# Mutating a nanobody against a DUF2384 domain-containing protein

The target was a DUF2384 domain-containing protein from Gammaproteobacteria.

Target sequence: MVMPRRLIMTSSTARVFRPSRRHKKGKGRGGFDPAGIFARLGLVASNREELVAEIRHGLPVNVIDKLTKELAISQQVLLQIIALPTATLTRRRAQKRLTPQESDRVYRVATAYRAALQLFEGDSEAARHWLTEPAKALGGNTPLQHLDTEAGADEVQDLIGRLEHGVIT

Starting nanobody, numbered sequentially: QVQLQESGGGLVQPGGSLRLSCAASGSIFRYAKVGWYRQAPGKQREPVAISTPRGTTYYAEPVKGRFTISRDNAQNKVYLQMNSLKPEDTAVYYCWLLDMLDPSESWGQGTQVTVSS

Predicted complex (target, then binder):
């Protein structure tokens, strides 16, 4: 058993109940863009409706470069995960935008990075390390490798949820 | 496999203090949630205090304000400072670690804390 079931910790946490040292307000629309991940990727959206519209329009192609930098991975690794051939990327750079389908796959990776970053409370090195370590819970794949399908991404999100919430209530 | 070794338990009078220590083997400590559970005779094991990799702390309500968890990622150690001890704190205290990279739990053997006049 990963954690005791039905055991409720009613303790307050320094981060949840004592924001005395925080900078007076949540930045980046705490629920929508915690830690400003989407803003750093160049997404112009302040809520989910605007984000969906941006994806339907097609994300700027430079999101590929920003996301590889955020994840500290090669372009080749990212392109494999989102199933984007190098020749296609060359054409997208001339067009300046990804297709809606390509944008949705980029968003899937960005969302998983955001969740890992939240799991490690803003520690990007730990989040990146987590994303690149093989896990038995993922059949020996890394969380990053698992993002090549919607089902795999769902498994990664479920794993993050168990790590965030299954130990602490 | 992470191995955990507790120390610092003992007999103490009500109102006294104890400091528990736990040493962890291995290289994953900085990526782990770590903490302390306790089990009193005839009761289920319950969480006492937990520290996340970044140092956010959680406490069970009965110990809040009296117990303080801290961690030393450089030495792979987690501590529980227990002040204002009460007879109801009498239990075996277990060091606990959750490996977040390849999720699994590890437990120490436990250290007895007895609070009695």
């Amino acid at each position: 058993m990963v954690m005791p079931r039905r055991l409720i910790m009613t303790s307050s946490t320094a981060r949840v109940f004592r924001p005395s040292r925080r900078h007076k307000k949540g930045k980046g629309r705490g629920g929508f863009d915690p830690a400003g991940i989407f803003a750093r990727l160049g997404l112009v959206a302040s809520n989910r409706e605007e984000l969906v519209a941006e994806i339907r329009h097609g994300l700027p192609v430079n999101v590929i470069d920003k996301l590889t930098k955020e994840l500290a991975i090669s372009q080749q690794v990212l392109l494999q995960i989102i199933a984007l051939p190098t020749a296609t990327l060359t054409r997208r750079r001339a067009q300046k935008r990804l297709t809606p389908q390509e944008s949705d796959r980029v968003y899937r990776v960005a969302t998983a990075y955001r969740a890992a970053l939240q799991l490690f409370e803003g520690d990007s090195e730990a989040a990146r390390h987590w994303l690149t370590e093989p896990a038995k819970a993922l059949g020996g794949n890394t969380p990053l490798q698992h993002l090549d399908t919607e089902a795999g991404a769902d498994e990664v999100q479920d794993l993050i949820g168990r790590l965030e919430h299954g130990v602490i209530t | 496999q992470v191995q955990l070794q507790e120390s610092g338990g003992g007999l103490v009078q009500p109102g006294g203090s104890l400091r528990l220590s736990c040493a962890a083997s291995g290289s994953i400590f900085r990526y782990a949630k770590v903490g302390w559970y306790r089990q009193a005779p005839g009761k289920q094991r319950e969480p006492v205090a937990i520290s996340t990799p970044r140092g956010t702390t959680y406490y069970a309500e009965p110990v809040k304000g009296r117990f303080t968890i801290s961690r030393d990622n450089a030495q792979n150690k987690v501590y529980l400072q227990m002040n204002s001890l009460k007879p109801e704190d009498t239990a075996v205290y277990y060091c606990w670690l959750l490996d977040m990279l390849d999720p699994s739990e590890s437990w120490g053997q436990g250290t007895q804390v007895t609070v009695s006049s």

All structures and effects of mutations were computed, not measured at the bench.

Round 1. R54K/Y58D/L101N changed CDR2 and CDR3. Binder Arg54 had hydrogen-bonded to the backbone of target Glu121 and Gly122, Tyr58 had touched target Ile168, and Leu101 had rested on target His129 and Trp130. With these mutations we saw tighter predicted binding, and the variant became the current lead. Lys54 kept the Glu121 bond, Asp58 had no stable partner, and Asn101 stayed on Trp130. The nanobody shifted, losing Asp102's bond to target Lys136 but giving Arg30 a salt bridge and Tyr31 a hydrogen bond with target Glu125. This reseating may have helped, though no single mutation could be credited.

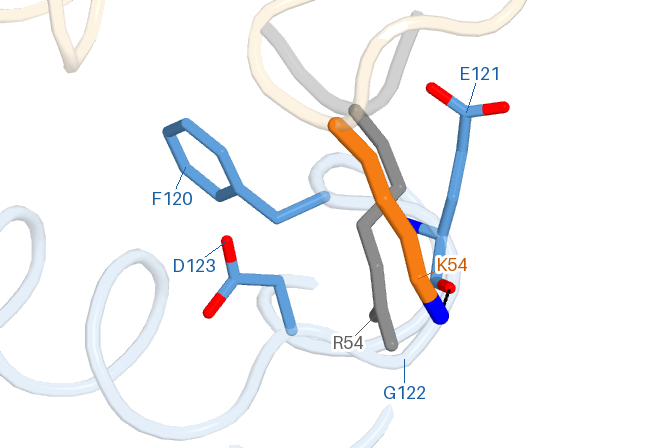
R54K beside target Phe120, Glu121, Gly122 and Asp123, with the old side chain gray, the new one orange and target residues blue. Each close-up shows one of several predicted models, with close polar atoms joined by dashes; the discussion ignores those that don't recur across predictions.

Round 2. P53I/K54Q/Y59V fell in CDR2, where Pro53 lay against target Phe120, Lys54 bonded to target Glu121, and Tyr59 made no lasting contact. Next to the current lead, the variant was predicted to bind far worse. In a shifted pose, Ile53 touched target Phe120 and Asp123, and Gln54 bonded to Asp123 instead of Glu121. Losing proline's rigidity, or a positive charge beside acidic residues, could have been responsible.

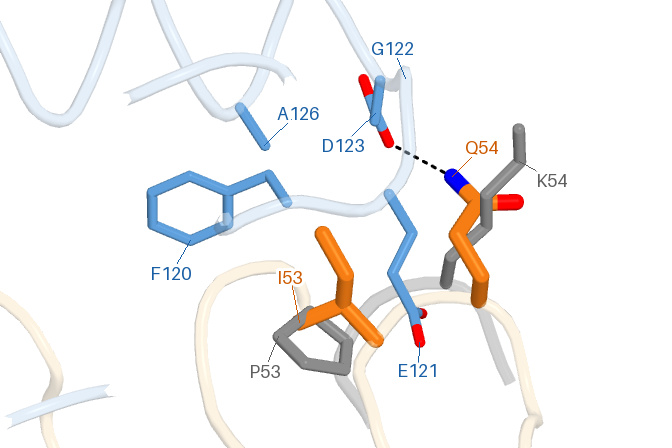
K54Q and P53I near target Phe120, Glu121 and Asp123.

Round 3. L98W/E105K replaced CDR3's Leu98, which grazed target Leu163, and Glu105, which had no regular partner. Taking on this pair brought a large predicted loss of binding. The nanobody could not be placed reliably, so crowding by tryptophan and the charge reversal remained only guesses at a cause.

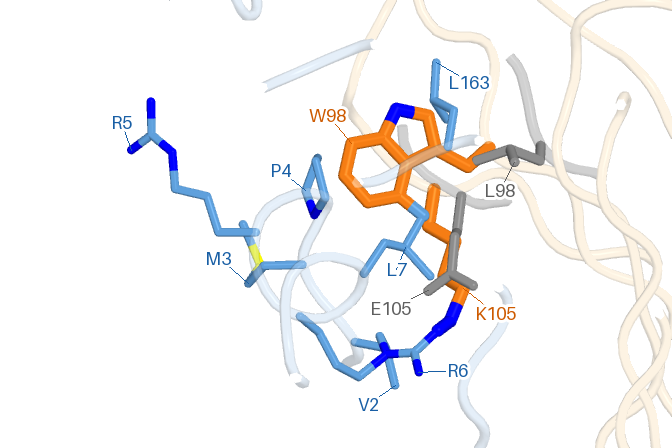
L98W and E105K with target Val2 through Leu7 and Leu163.

Round 4. In T52H/M100W/N101H, CDR2's Thr52 had hydrogen-bonded to target Glu121. In CDR3, Met100 had nestled among target Leu119, Phe120 and Leu163, its backbone bonded to target Trp130, which Asn101 also touched. Here the mutations sharply lowered predicted binding, leaving no trustworthy pose. Three larger rings may have overfilled closely fitting sites.

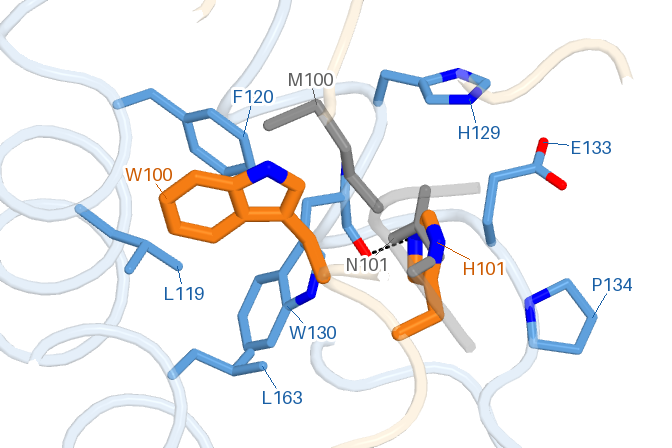
N101H and M100W among target Leu119, Phe120, Trp130 and Leu163.

Round 5. R30Q removed a CDR1 arginine salt-bridged to target Asp123 and Glu125. Judged against the current lead, the variant's modelled hold was about as firm, and it was not adopted. The pose moved and Gln30 found no stable contact. The bridges apparently added little, perhaps because pairing charges costs them their hydration.

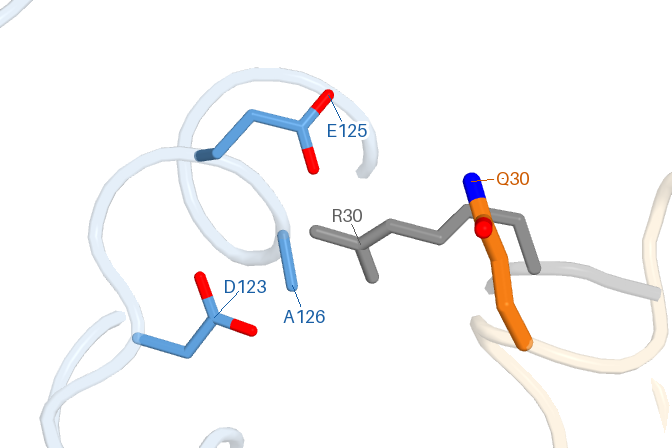
R30Q beside target Asp123, Glu125 and Ala126.

Round 6. K54Y/W96M altered CDR2's Lys54, bonded to the target Glu121 backbone, and CDR3's Trp96, which had no consistent target contact. On introducing them, we saw much looser predicted binding. No dependable complex emerged. Tyrosine might have suited the acidic loop poorly, or Trp96 might have been supporting the nanobody itself.

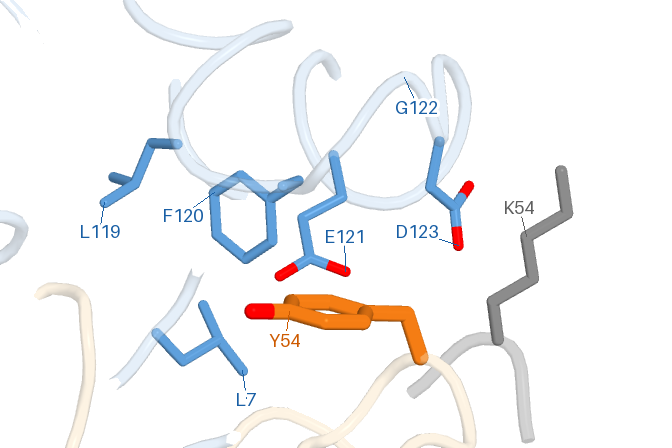
K54Y near target Phe120, Glu121, Gly122 and Asp123.

Round 7. R30G/Y31F/D58Y replaced the binder's salt-bridging Arg30, its unengaged Asp58, and CDR1's Tyr31, which bonded to target Glu125 and leaned on Ala126 and His129. Compared with the current lead, this variant was expected to bind much worse. The nanobody moved, Gly30 had no partner, Phe31 kept only Ala126 and His129, and Tyr58 reached target Val16 and Phe17. The CDR1 changes may have outweighed that new packing.

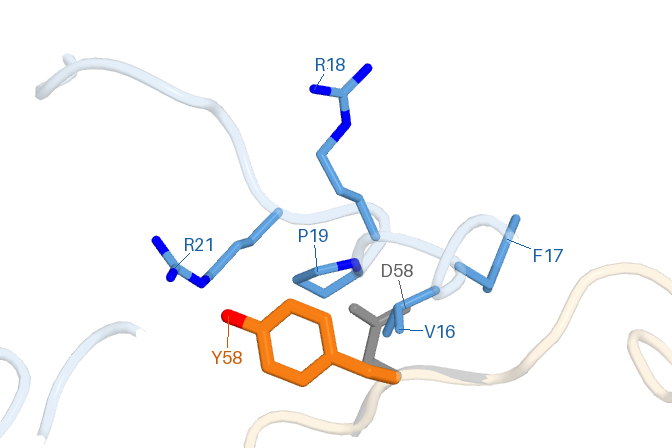
D58Y near target Val16, Phe17 and Arg18, with the old binder laid onto the new pose.

Round 8. R30E/P53T/D102T touched all three loops: Arg30 had paired with target Asp123 and Glu125, Pro53 had met target Phe120, and Asp102 had met target Lys136. The result was essentially no change in computed binding, and the current lead stayed. In the altered pose, Glu30 was unengaged and Tyr31 lost its Glu125 bond. Thr53 kept Phe120, while Thr102 made main-chain hydrogen bonds with target Lys136 and Ala137. Gains and losses may have cancelled.

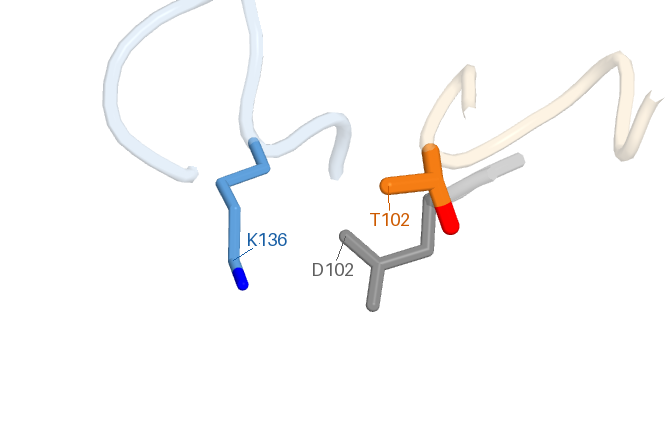
D102T beside target Lys136.

Round 9. R30S/Y31F removed the CDR1 charge facing target Asp123 and Glu125 and the hydroxyl bonded to Glu125. Here the pair greatly lowered predicted binding. Ser30 made no lasting contact, Phe31 stayed on target Ala126 and His129, and a shift brought binder Pro103 onto target Ala137. Suspicion fell on Y31F, shared with round 7. Yet round 8 had lost the same polar bonds without penalty, so those alone did not explain the drop.

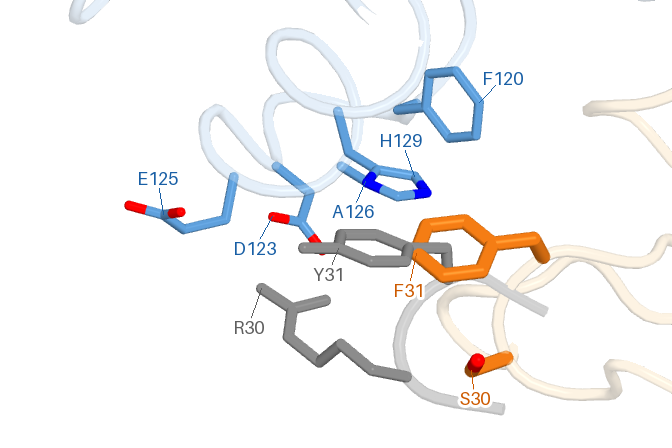
Y31F and R30S with target Asp123, Glu125, Ala126 and His129.

Round 10. W96N changed only the tryptophan at the base of CDR3, which had no persistent target contact. Against the current lead, the variant's predicted hold was far looser, and its placement was uncertain. Interface contacts offered no explanation. The large ring probably braced CDR3, an idea also consistent with round 6.

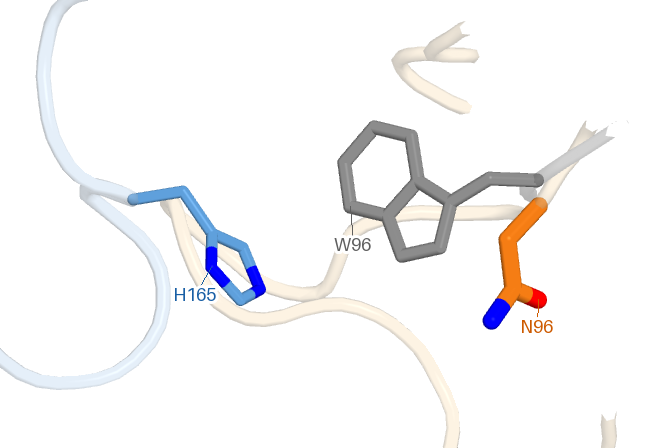
W96N near target His165, with the variant laid onto the earlier design's pose.

Round 11. K33S/L98A shortened CDR1's Lys33, which hydrogen-bonded to the target Leu163 backbone, and CDR3's Leu98, which brushed the same residue. With both introduced, we saw far weaker predicted binding and no reliable docking. Serine was plausibly too short to reach that backbone, although alanine could also have loosened CDR3.

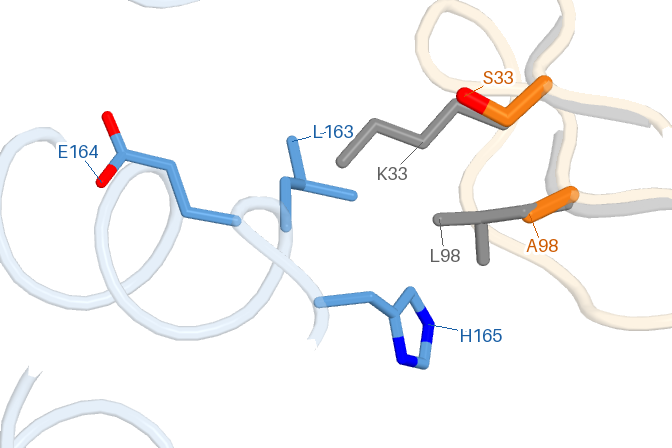
K33S and L98A near target Leu163, Glu164 and His165, with the variant laid onto the earlier design's pose.

Round 12. K33R changed only the binder lysine bonded to target Leu163. Next to the current lead, the variant was predicted to bind better, and it took over. Arg33 kept the backbone bond, while the nanobody shifted so that Lys54 touched target Asp123 and lost its Glu121 bond. The contacts did not clearly explain the gain, though arginine's longer reach and extra donors might have suited a carbonyl near a helix end.

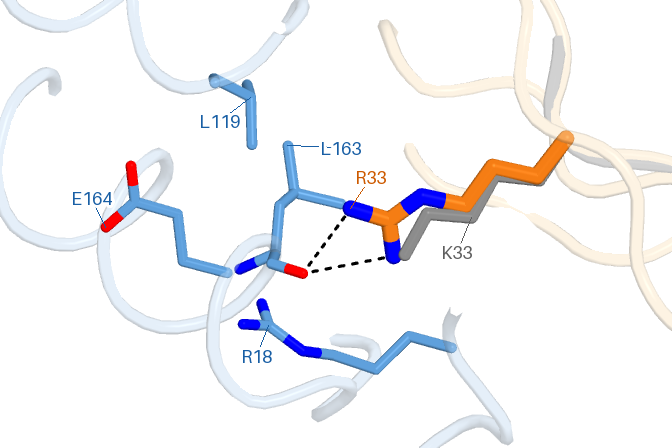
K33R near target Leu119, Leu163 and Glu164, with the old binder laid onto the new pose.

Round 13. A32S/P103E replaced CDR1's Ala32, which had no regular contact, and CDR3's Pro103, which rested on target Leu159, Leu163 and Ile168. Taking on the pair improved predicted binding, making this the current lead. Ser32 remained unengaged, while Glu103 kept Leu159 and formed a salt bridge with target Arg162. In the adjusted pose, binder Met100 gained packing against Leu163, and Asn101 and Asp102 bonded to the backbones of target Glu133 and Lys136, respectively. Asp102 lost a main-chain bond to target Ala137. The new charge pair and a resettled CDR3 seemed the likeliest reasons, but neither mutation was tested alone.

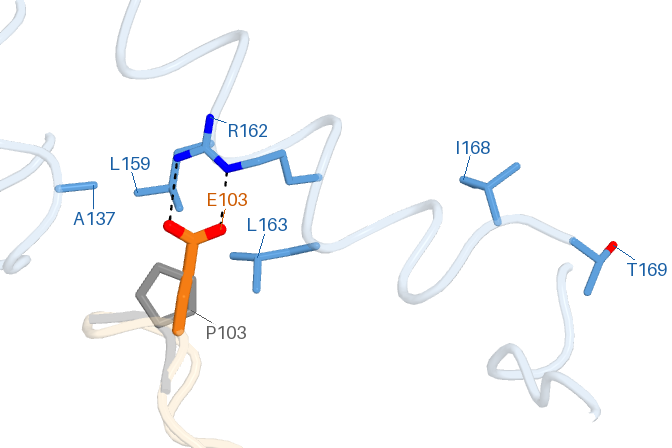
P103E among target Leu159, Arg162, Leu163 and Ile168.

Round 14. In I50L/M100L/D102Y, CDR2's Ile50 had touched target Phe17, Met100 had occupied the target's Leu119, Phe120 and Leu163 patch, and Asp102 had bonded to target Lys136. Here predicted binding fell steeply. Despite a shift, both leucines retained their predecessors' partners, whereas Tyr102 only skimmed Lys136. The lost bond was one possible cause; a poorer fit of branched leucine in place of flexible methionine was another.

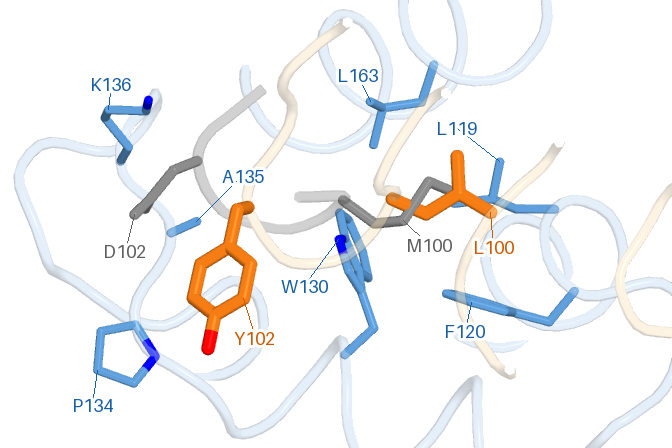
M100L and D102Y with target Leu119, Phe120, Trp130, Lys136 and Leu163.

Round 15. R30Y/T56N exchanged binder Arg30, paired with target Asp123 and Glu125, and CDR2's Thr56, hydrogen-bonded to target Glu121. Judged against the current lead, the modelled hold was much looser. Tyr30 bonded to Asp123, Asn56 still bonded to Glu121, and a shift took binder Lys54 off Asp123. These modest changes explained little, especially as other Arg30 replacements had been tolerated.

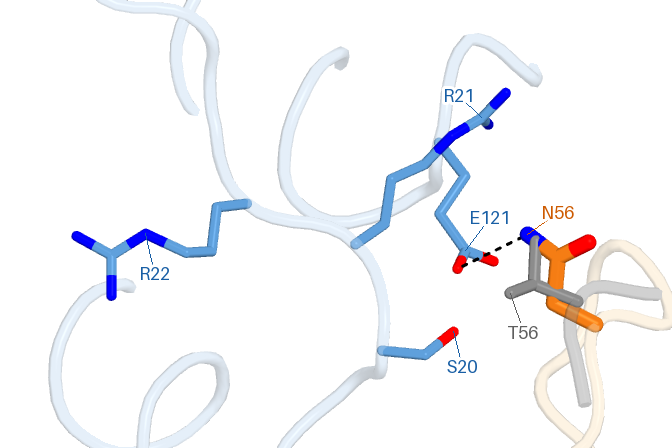
T56N beside target Ser20, Arg21, Arg22 and Glu121.

Round 16. Y31S/Y59S trimmed binder Tyr31, which bonded to target Glu125 and lay on Ala126 and His129, and CDR2's unengaged Tyr59. With these mutations we saw roughly steady predicted binding, and the current lead was kept. Ser31 met target Phe120, His129 and Trp130, and Ser59 lightly touched target Phe17. Nearby, binder Ser27 gained a backbone bond to His129, Ile28 reached target Glu133, and Arg30 settled against Glu125. These CDR1 contacts may have compensated for the missing ring.

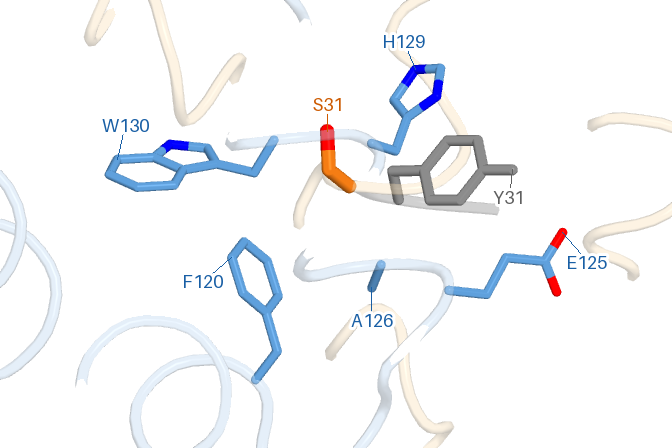
Y31S among target Phe120, Glu125, Ala126, His129 and Trp130.

The best design overall came from round 13. It carried A32S/K33R/R54K/Y58D/L101N/P103E and was predicted to bind far better than the start, with a confidently modelled interface.

Final sequence: QVQLQESGGGLVQPGGSLRLSCAASGSIFRYSRVGWYRQAPGKQREPVAISTPKGTTDYAEPVKGRFTISRDNAQNKVYLQMNSLKPEDTAVYYCWLLDMNDESESWGQGTQVTVSS

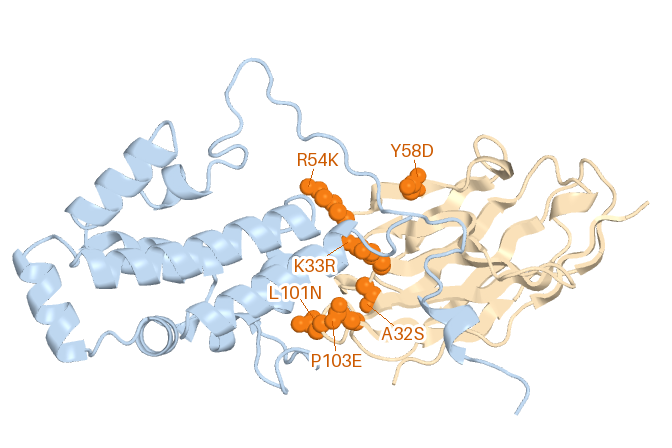
The whole final complex, with the target pale blue, the binder pale orange and side chains that differ from the start as orange spheres.

The predictions favored a hydrophobic centre surrounded by polar contacts. Binder Met100 covered target Leu119, Phe120 and Leu163, and arginine was preferred at 33 for bonding to the Leu163 backbone. In CDR2, Thr52, Lys54 and Thr56 offered hydrogen bonds to target Glu121, with compact Pro53 on Phe120. In CDR3, the favored designs had small polar residues at 101 and 102 along the target backbone, and the best added glutamate at 103 opposite target Arg162. The Arg30 salt bridges appeared dispensable, whereas Trp96 was worth keeping despite lacking steady contact. The predictions also argued against phenylalanine at 31, a short side chain at 33, and bulky rings at 52, 54, 98 or 100 through 102, though each of those was tried only alongside other mutations.